Designing a minibinder against a Halomonadaceae protein-tyrosine-phosphatase

The starting design is a 66-residue, three-helix minibinder laid against a protein-tyrosine-phosphatase from Halomonadaceae. All structures and binding effects here are computed by a model rather than measured.

Target: MTKRILVVCTGNICRSPVAAAMLQQGLADIEVTSAGLAAGQGGADQRIAALAQADGYDLSQHQARQLDRNLLINADLVLVMSAKQRQVIAQKWPEMLGKTLMFGMWRKDKPIDDRDIPDPYQRSDEVCRLVYDTIKTASFAWREKLKNTGNKSVW

Starting design: SNPEIQALLQTPPFVAEKMRGVNDLVRYYKKKGDKKGLKKILRRTLKDPSLAPAVKRYIRRILKKL

Structure prediction before any mutation:
């Protein structure tokens, strides 16, 4: 049975496209897509796309798209980059809170209430790389959790 | 809805994440002084079939105090 995961950030440009690609590559019975709360226009951010290409992730076909209720309904799990994004979804679609989680919730380098994935928009190349690496680490943690959804011992 | 994901959402780390989301809603509406809006949104949240019983009990306790 296919699991449907929707990854959300603000623009669907810098964070959610690469996060979705990373989740999708490691998992067989999962469809991972992405959207933005206030979608930008065009494809993935060029710096992120270059980092992703070097790691074997092709974002060249990505097009930013606006999050709507139908995308949320069709998802089994919704992953957001920040607590603010979770709050916006809960305000607009409170019936979706139960399946909306932080992409960064498995981060061990931050306190439980400070696990946002920062926005790299208009930040230095060094910040952009740090955000990319944070997404990569968080995606590997999610892959492990999602590979073992039928196995209680990993929970 | 995928039953494996539904089971996942009932486990302790995910329940804790949902309670944090509820707390964020409460903080937002209290900061605005919008008690009616808070009651309305929490009642809508209770209709979410993905919420664990512990989260629903938490929401109901908040509603009783409003």
């Amino acid at each position: 049975m296919t699991k449907r995961i929707l990854v959300v950030c603000t623009g669907n440009i810098c964070r959610s496209p690469v996060a979705a690609a990373m989740l999708q590559q490691g998992l067989a019975d999962i469809e991972v897509t992405s959207a933005g709360l206030a979608a930008g226009q065009g494809g993935a951010d060029q710096r992120i796309a270059a980092l992703a290409q070097a790691d074997g992730y092709d974002l060249s076909q990505h097009q930013a798209r606006q999050l709507d209720r139908n995308l949320l309904i069709n998802a089994d799990l919704v992953l957001v980059m920040s607590a603010k994004q979770r709050q916006v979804i809960a305000q607009k679609w409170p019936e979706m809170l139960g399946k909306t989680l932080m992409f960064g919730m498995w981060r061990k380098d931050k306190p439980i209430d400070d696990r946002d994935i920062p926005d790299p928009y208009q930040r230095s190349d060094e910040v952009c790389r740090l955000v990319y690496d944070t997404i990569k680490t968080a995606s590997f943690a999610w892959r492990e959790k999602l590979k073992n959804t039928g196995n209680k011992s990993v929970w | 809805s995928n039953p494996e994901i539904q089971a996942l959402l009932q486990t302790p780390p995910f329940v804790a994440e949902k309670m944090r989301g509820v707390n964020d809603l409460v903080r937002y509406y209290k900061k605005k002084g919008d008690k009616k809006g808070l009651k309305k949104i929490l009642r809508r949240t209770l209709k979410d079939p993905s919420l664990a019983p512990a989260v629903k009990r938490y929401i109901r306790r908040i509603l009783k105090k409003l």

The binder's first helix lies by the target's Lys3, Asp76 and Trp155. Its second helix sets Phe14 among the target's Leu101, Met105, Trp106, Trp142 and Trp155, and pairs Glu17 and Asp24 with the target's Arg86. The third helix and the loop after it follow the target from Gln91 to Gly98.

Each trial changes the binder and is compared with the reference, the leading design at that point. The reference changes only when a substitution is said to be carried forward.

The binder's Glu4 forms a salt bridge with the target's Lys3 and a hydrogen bond with Thr149. What does the shorter acid of E4D do?

Prediction: The substitution is computed to be neutral. Asp4 keeps the salt bridge and still touches Thr149, so the lost hydrogen bond seems to matter little.

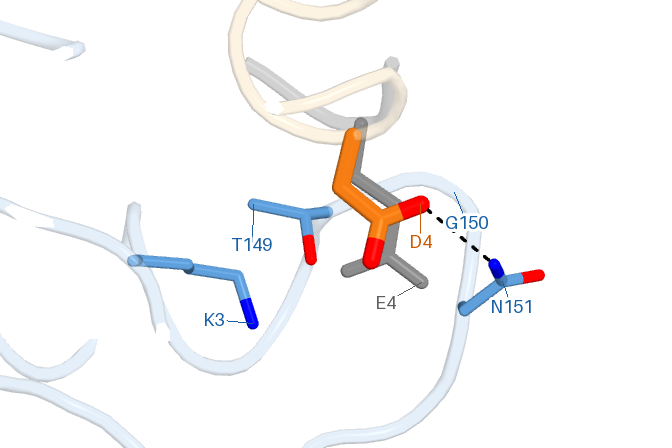
E4D near the target's Lys3 and Thr149, with the old side chain gray, the new one orange and target residues blue. Each close-up shows one of several predicted models, with close polar atoms joined by dashes; the discussion ignores those that don't recur across predictions.

Leu8 of the binder rests against the target's Trp155. What follows from removing its side chain with L8G?

Prediction: This is computed to be strongly unfavorable. Gly8 hardly reaches Trp155, and the binder's Glu17 loses its hold on the target's Met102. Glycine probably both uncovers the aromatic ring and weakens the helix.

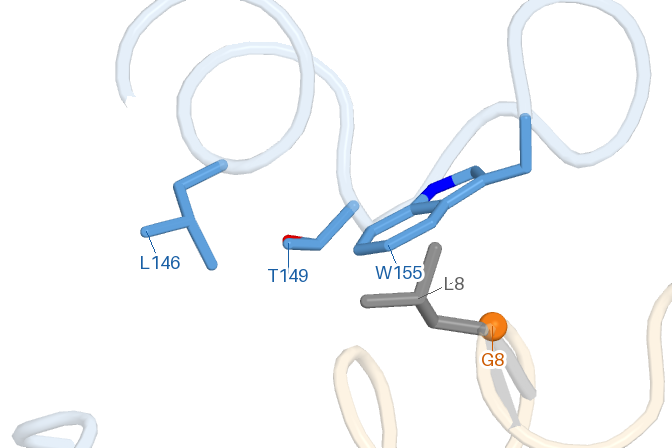
L8G with the target's Leu146, Thr149 and Trp155.

The binder's Ile5 sits against the target's Lys3 and Asp76. How does a positive charge fare here, in I5K?

Prediction: The computed effect is very unfavorable. Lys5 finds no lasting partner, and the binder's Asn2 and Pro3 let go of the target's Asp76 and Met1. Despite its charged neighbors, the site appears to need nonpolar bulk.

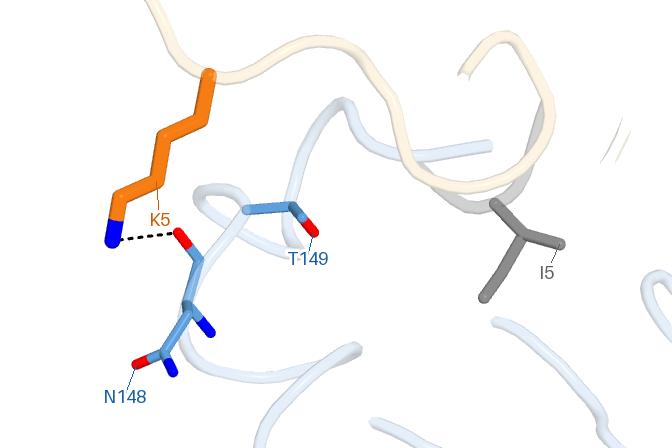
I5K near the target's Asn148 and Thr149, with the old binder superimposed on the new pose.

Leu51, in the binder's loop after the third helix, touches the target's Gly98. What happens with the polar L51N?

Prediction: Computed binding is essentially unchanged. Asn51 only grazes Gly98, and contacts elsewhere are both gained and lost, suggesting that the leucine contributes little.

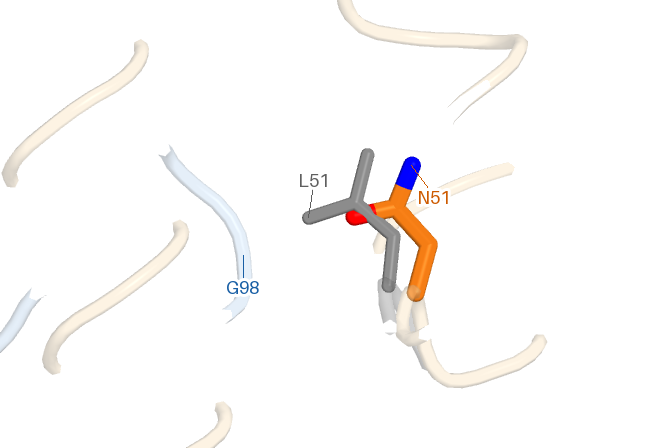
L51N beside the target's Gly98.

The binder's Asp48 touches the target's Glu95 and hydrogen-bonds to the backbone of Leu97 and Gly98. What of D48L, similar in shape but nonpolar?

Prediction: The exchange is computed to be unfavorable. Leu48 still meets Glu95, but the backbone bonds go, as does the contact of the binder's Ser50 with Gly98. Leucine may offer too little to make up for them.

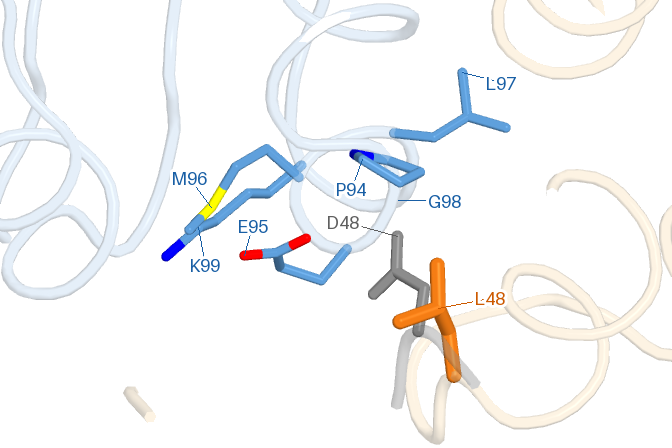
D48L against the target's Pro94 to Lys99.

Back at the binder's Ile5, beside the target's Lys3 and Asp76, what does a negative charge do in I5E?

Prediction: It is computed to be strongly unfavorable. Glu5 holds no stable contact, the binder shifts, and its N-terminus again loses the target's Met1 and Asp76. With both charges costly, the missing hydrophobic side chain is the likely cause.

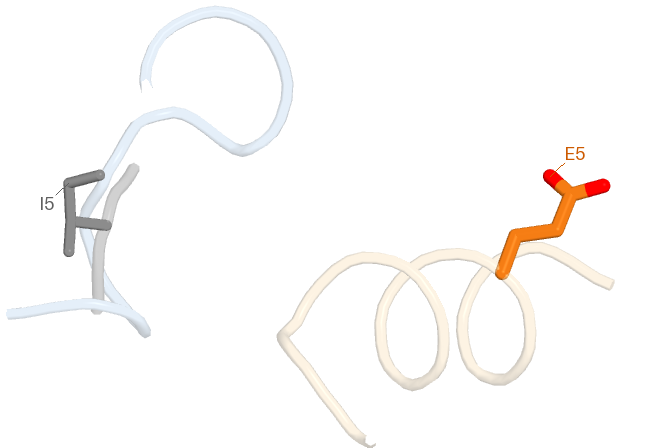
I5E, with the old binder superimposed on the new pose.

E4V removes the binder's acid that bonds with the target's Lys3 and Thr149. How does the model respond?

Prediction: The result is computed to be neutral. Val4 leans on both residues without any polar bond, so even the salt bridge looks dispensable.

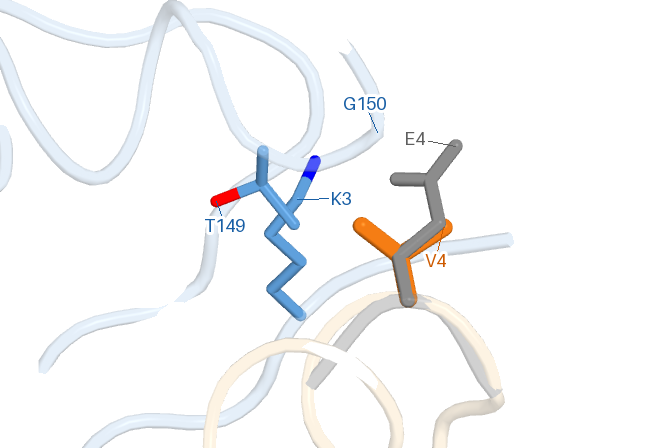
E4V with the target's Lys3, Thr149 and Gly150.

Gly21, in the binder's second helix, makes only glancing contact with the target's Arg86 and Leu97. What does the methyl group of G21A do?

Prediction: This substitution is computed to be favorable and is carried forward. Ala21 nestles against both residues, though the binder's contacts with the target's Met102 and, through Leu25, Gln91 fade. Alanine probably fills a small gap while steadying the helix.

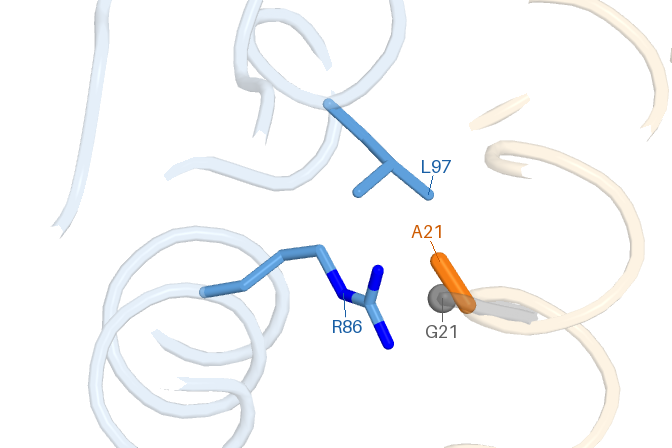
G21A with the target's Arg86 and Leu97.

The binder's Leu9 touches the target's Lys99, and its Asp24 forms a salt bridge with Arg86. What comes of L9I/D24K?

Prediction: Together they are computed to be very unfavorable. Ile9 adds the target's Leu77 and Gly98 to its contacts, but Lys24 has no steady partner, and contacts with the target's Lys3 and Trp106 slip. Reversing the charge near Arg86 is a plausible cause, although neither substitution is tested alone.

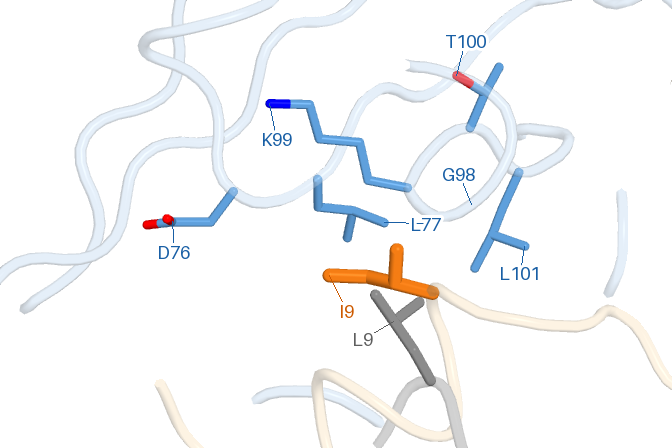
L9I with the target's Asp76, Leu77 and Gly98 to Leu101.

The binder's Glu17 also pairs with the target's Arg86, and it lies against Leu101. How does the shorter E17D compare?

Prediction: Little changes in computed binding. Asp17 keeps both interactions, though the binder's Arg20 now sits near the like-charged Arg86. Either acid seems able to reach.

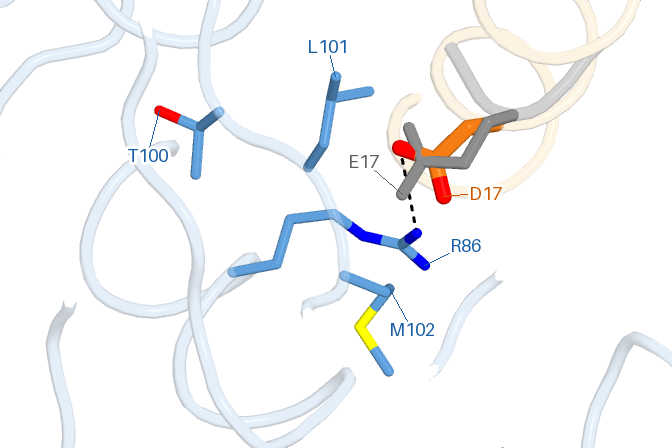
E17D with the target's Arg86 and Thr100 to Met102.

E17M/L51R replaces that same acid facing the target's Arg86 and Leu101, along with the binder's leucine that now just brushes Gly98. What is the effect?

Prediction: The pair is computed to be strongly unfavorable. The model cannot place the binder reliably, so no new contacts can be read. Losing the salt bridge may be responsible, but the added arginine could be too.

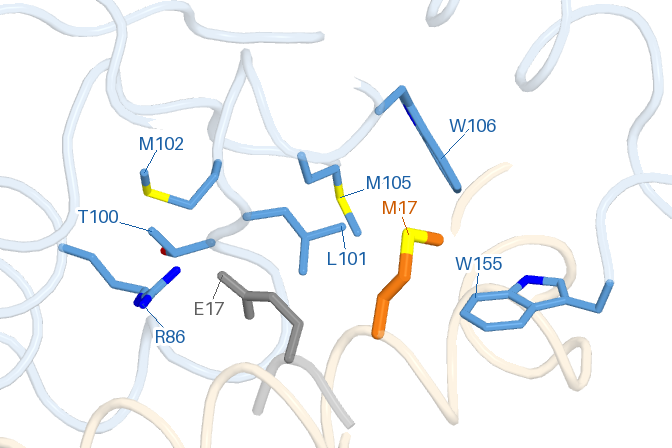
E17M with the target's Arg86, Leu101, Met105 and neighboring residues.

Pro13 of the binder lies against the target's Trp106. What does an aromatic ring do there, in P13F?

Prediction: The computed outcome is neutral. Phe13 touches the target's Met105 as well as Trp106, but the binder's Phe14 loses Trp142 and its Glu4 loses Lys3. Gains and losses may cancel.

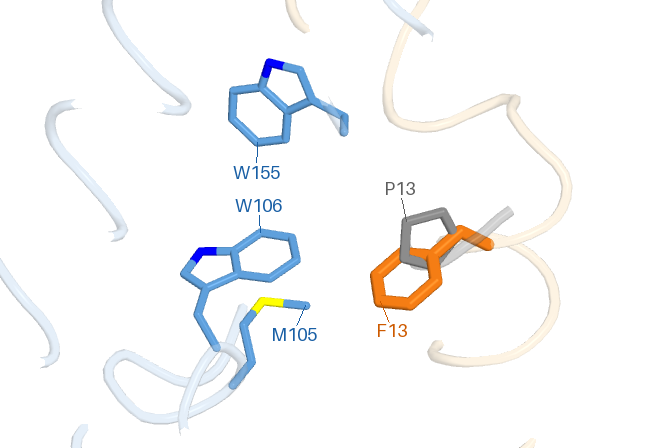
P13F with the target's Met105, Trp106 and Trp155.

The binder's Lys18 touches the target's Gly98 and hydrogen-bonds to the backbone of Leu97 and Thr100, while its Thr45 skims Pro94 and Leu97. How does K18V/T45A fare?

Prediction: This pair is computed to be favorable, and both substitutions are carried forward. Val18 sits against Leu97 and Gly98, and Ala45 against Pro94. The binder's Arg44 gains a hydrogen bond to the backbone of the target's Lys92, while its Ala21 loses Leu97. Compact nonpolar groups may fit this surface more closely, but the credit cannot be divided.

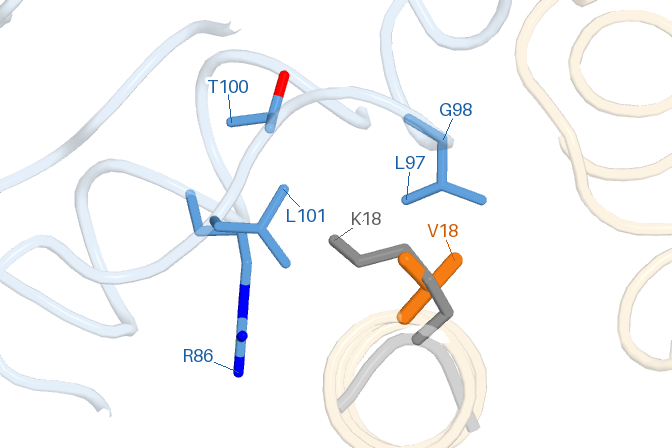
K18V with the target's Arg86, Leu97, Gly98, Thr100 and Leu101.

The binder's Arg20 rests on the target's Ile112, not far from Arg86. What does the charge reversal R20E do?

Prediction: It is computed to be neutral. Glu20 gives up Ile112 and only faintly contacts Arg86. No salt bridge forms, which may be why the complementary charge brings no benefit.

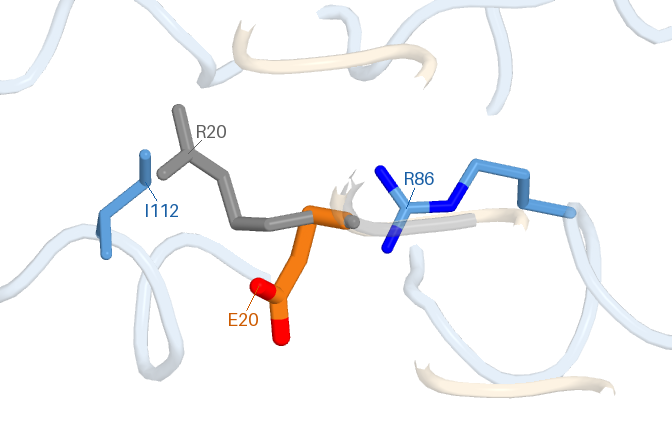
R20E with the target's Arg86 and Ile112.

The binder's Ile5 still touches the target's Lys3 and Asp76. What about the unbranched, uncharged I5M?

Prediction: Computed binding stays about level. Met5 keeps both contacts and reaches the target's Leu77, while the binder's Asn2 loosens. This supports the idea that hydrophobic character matters more here than exact shape.

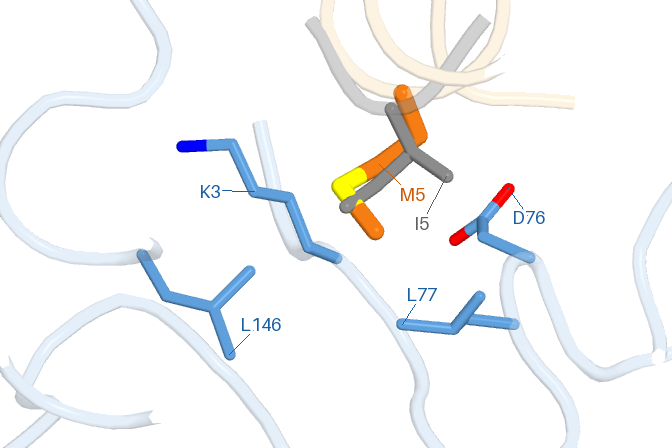
I5M with the target's Lys3, Asp76, Leu77 and Leu146.

The binder's Asp48 touches the target's Glu95 and Met96 and bonds to the backbone of Leu97 and Gly98, while its Ser50 meets Gly98 and Lys99. What results from D48W/S50D?

Prediction: The combination is computed to be neutral. Trp48 spreads over Glu95, Gly98 and Lys99, and Asp50 makes no lasting contact. The broad ring may compensate for the lost hydrogen bonds as leucine did not, though the second substitution clouds the comparison.

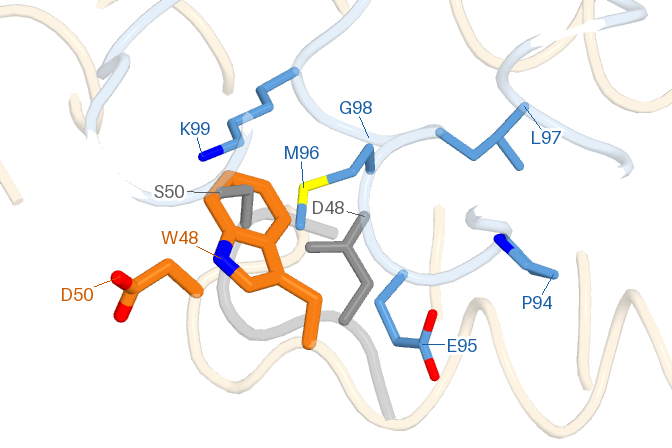
D48W/S50D against the target's Pro94 to Lys99.

Ser1, at the binder's tip, is scarcely in contact with the target's Met1 and Asp76. Does S1D make a difference?

Prediction: No real difference is computed. Asp1 is equally peripheral, and the binder's Glu4 loses its hydrogen bond to the target's Thr149 at no apparent cost.

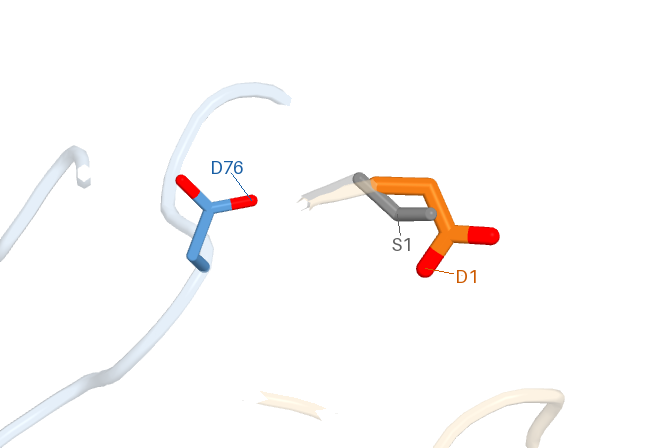
S1D near the target's Asp76.

The binder's Leu51 lies at the fringe of the target's Leu97 and Gly98. What does its isomer do, in L51I?

Prediction: The swap is computed to be neutral. Ile51 settles on Gly98 as the binder's Ser50 leaves it, and its Arg44 loses the bond to the target's Lys92. As with asparagine, little seems to depend on this position.

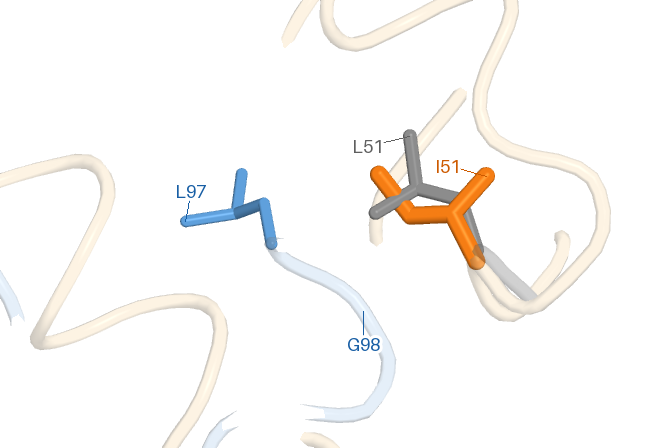
L51I with the target's Leu97 and Gly98.

D48S puts a small hydroxyl side chain in place of the binder's aspartate, which touches the target's Glu95 and Met96 and bonds to Leu97 and Gly98. How does it compare?

Prediction: The computed effect is neutral. Ser48 touches Glu95 and hydrogen-bonds to its backbone instead. The position seems to accept either a backbone bond or a broad contact, and leucine supplied neither.

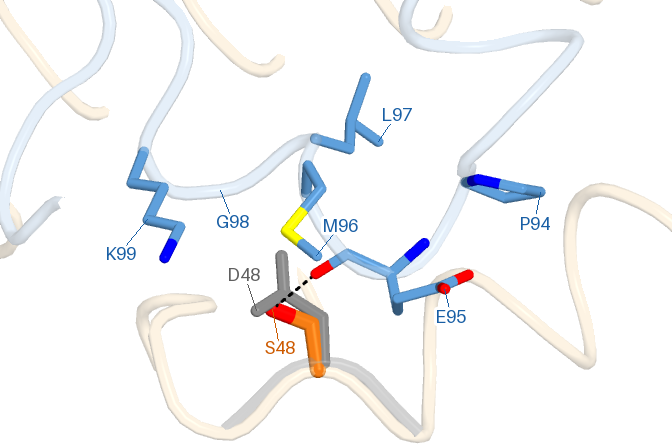
D48S against the target's Pro94 to Lys99.

The best design overall carries K18V/G21A/T45A. It is computed to be much more favorable than the start, and its interface is modelled with confidence.

Final design: SNPEIQALLQTPPFVAEVMRAVNDLVRYYKKKGDKKGLKKILRRALKDPSLAPAVKRYIRRILKKL

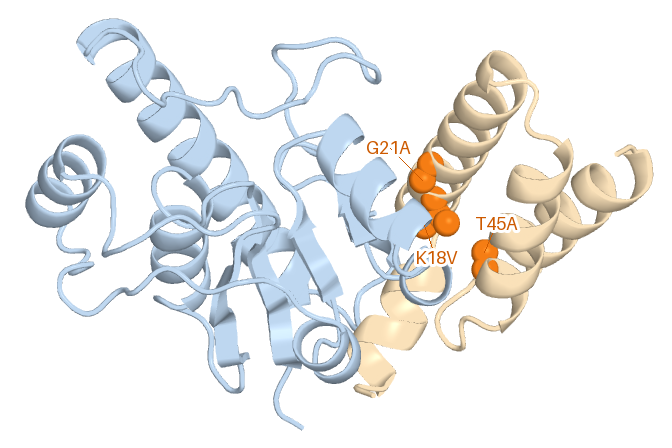
The final complex, with the target pale blue, the binder pale orange and side chains that differ from the start as orange spheres.

What does this target want from a binder? The predictions favor hydrophobic side chains on the first helix: isoleucine or methionine at position 5 against the target's Lys3 and Asp76, and leucine at 8 against Trp155. They argue against either charge at 5 and against glycine at 8. The binder's Phe14 occupies the target's tryptophan-rich patch, though no trial tests it.

Toward the middle of the interface, the predictions favor small nonpolar residues: alanine at binder position 21 against the target's Arg86, and valine at 18 with alanine at 45, tested only together, against Pro94, Leu97 and Gly98. Acids at binder positions 17 and 24 look worth keeping opposite Arg86, although each is removed only alongside another substitution.

At binder position 48, the predictions favor aspartate or serine bonding to the target's backbone over leucine, and they tolerate tryptophan in combination with S50D. Binder positions 1, 4, 13, 20 and 51 accept the single substitutions tried, with no predicted gain in binding.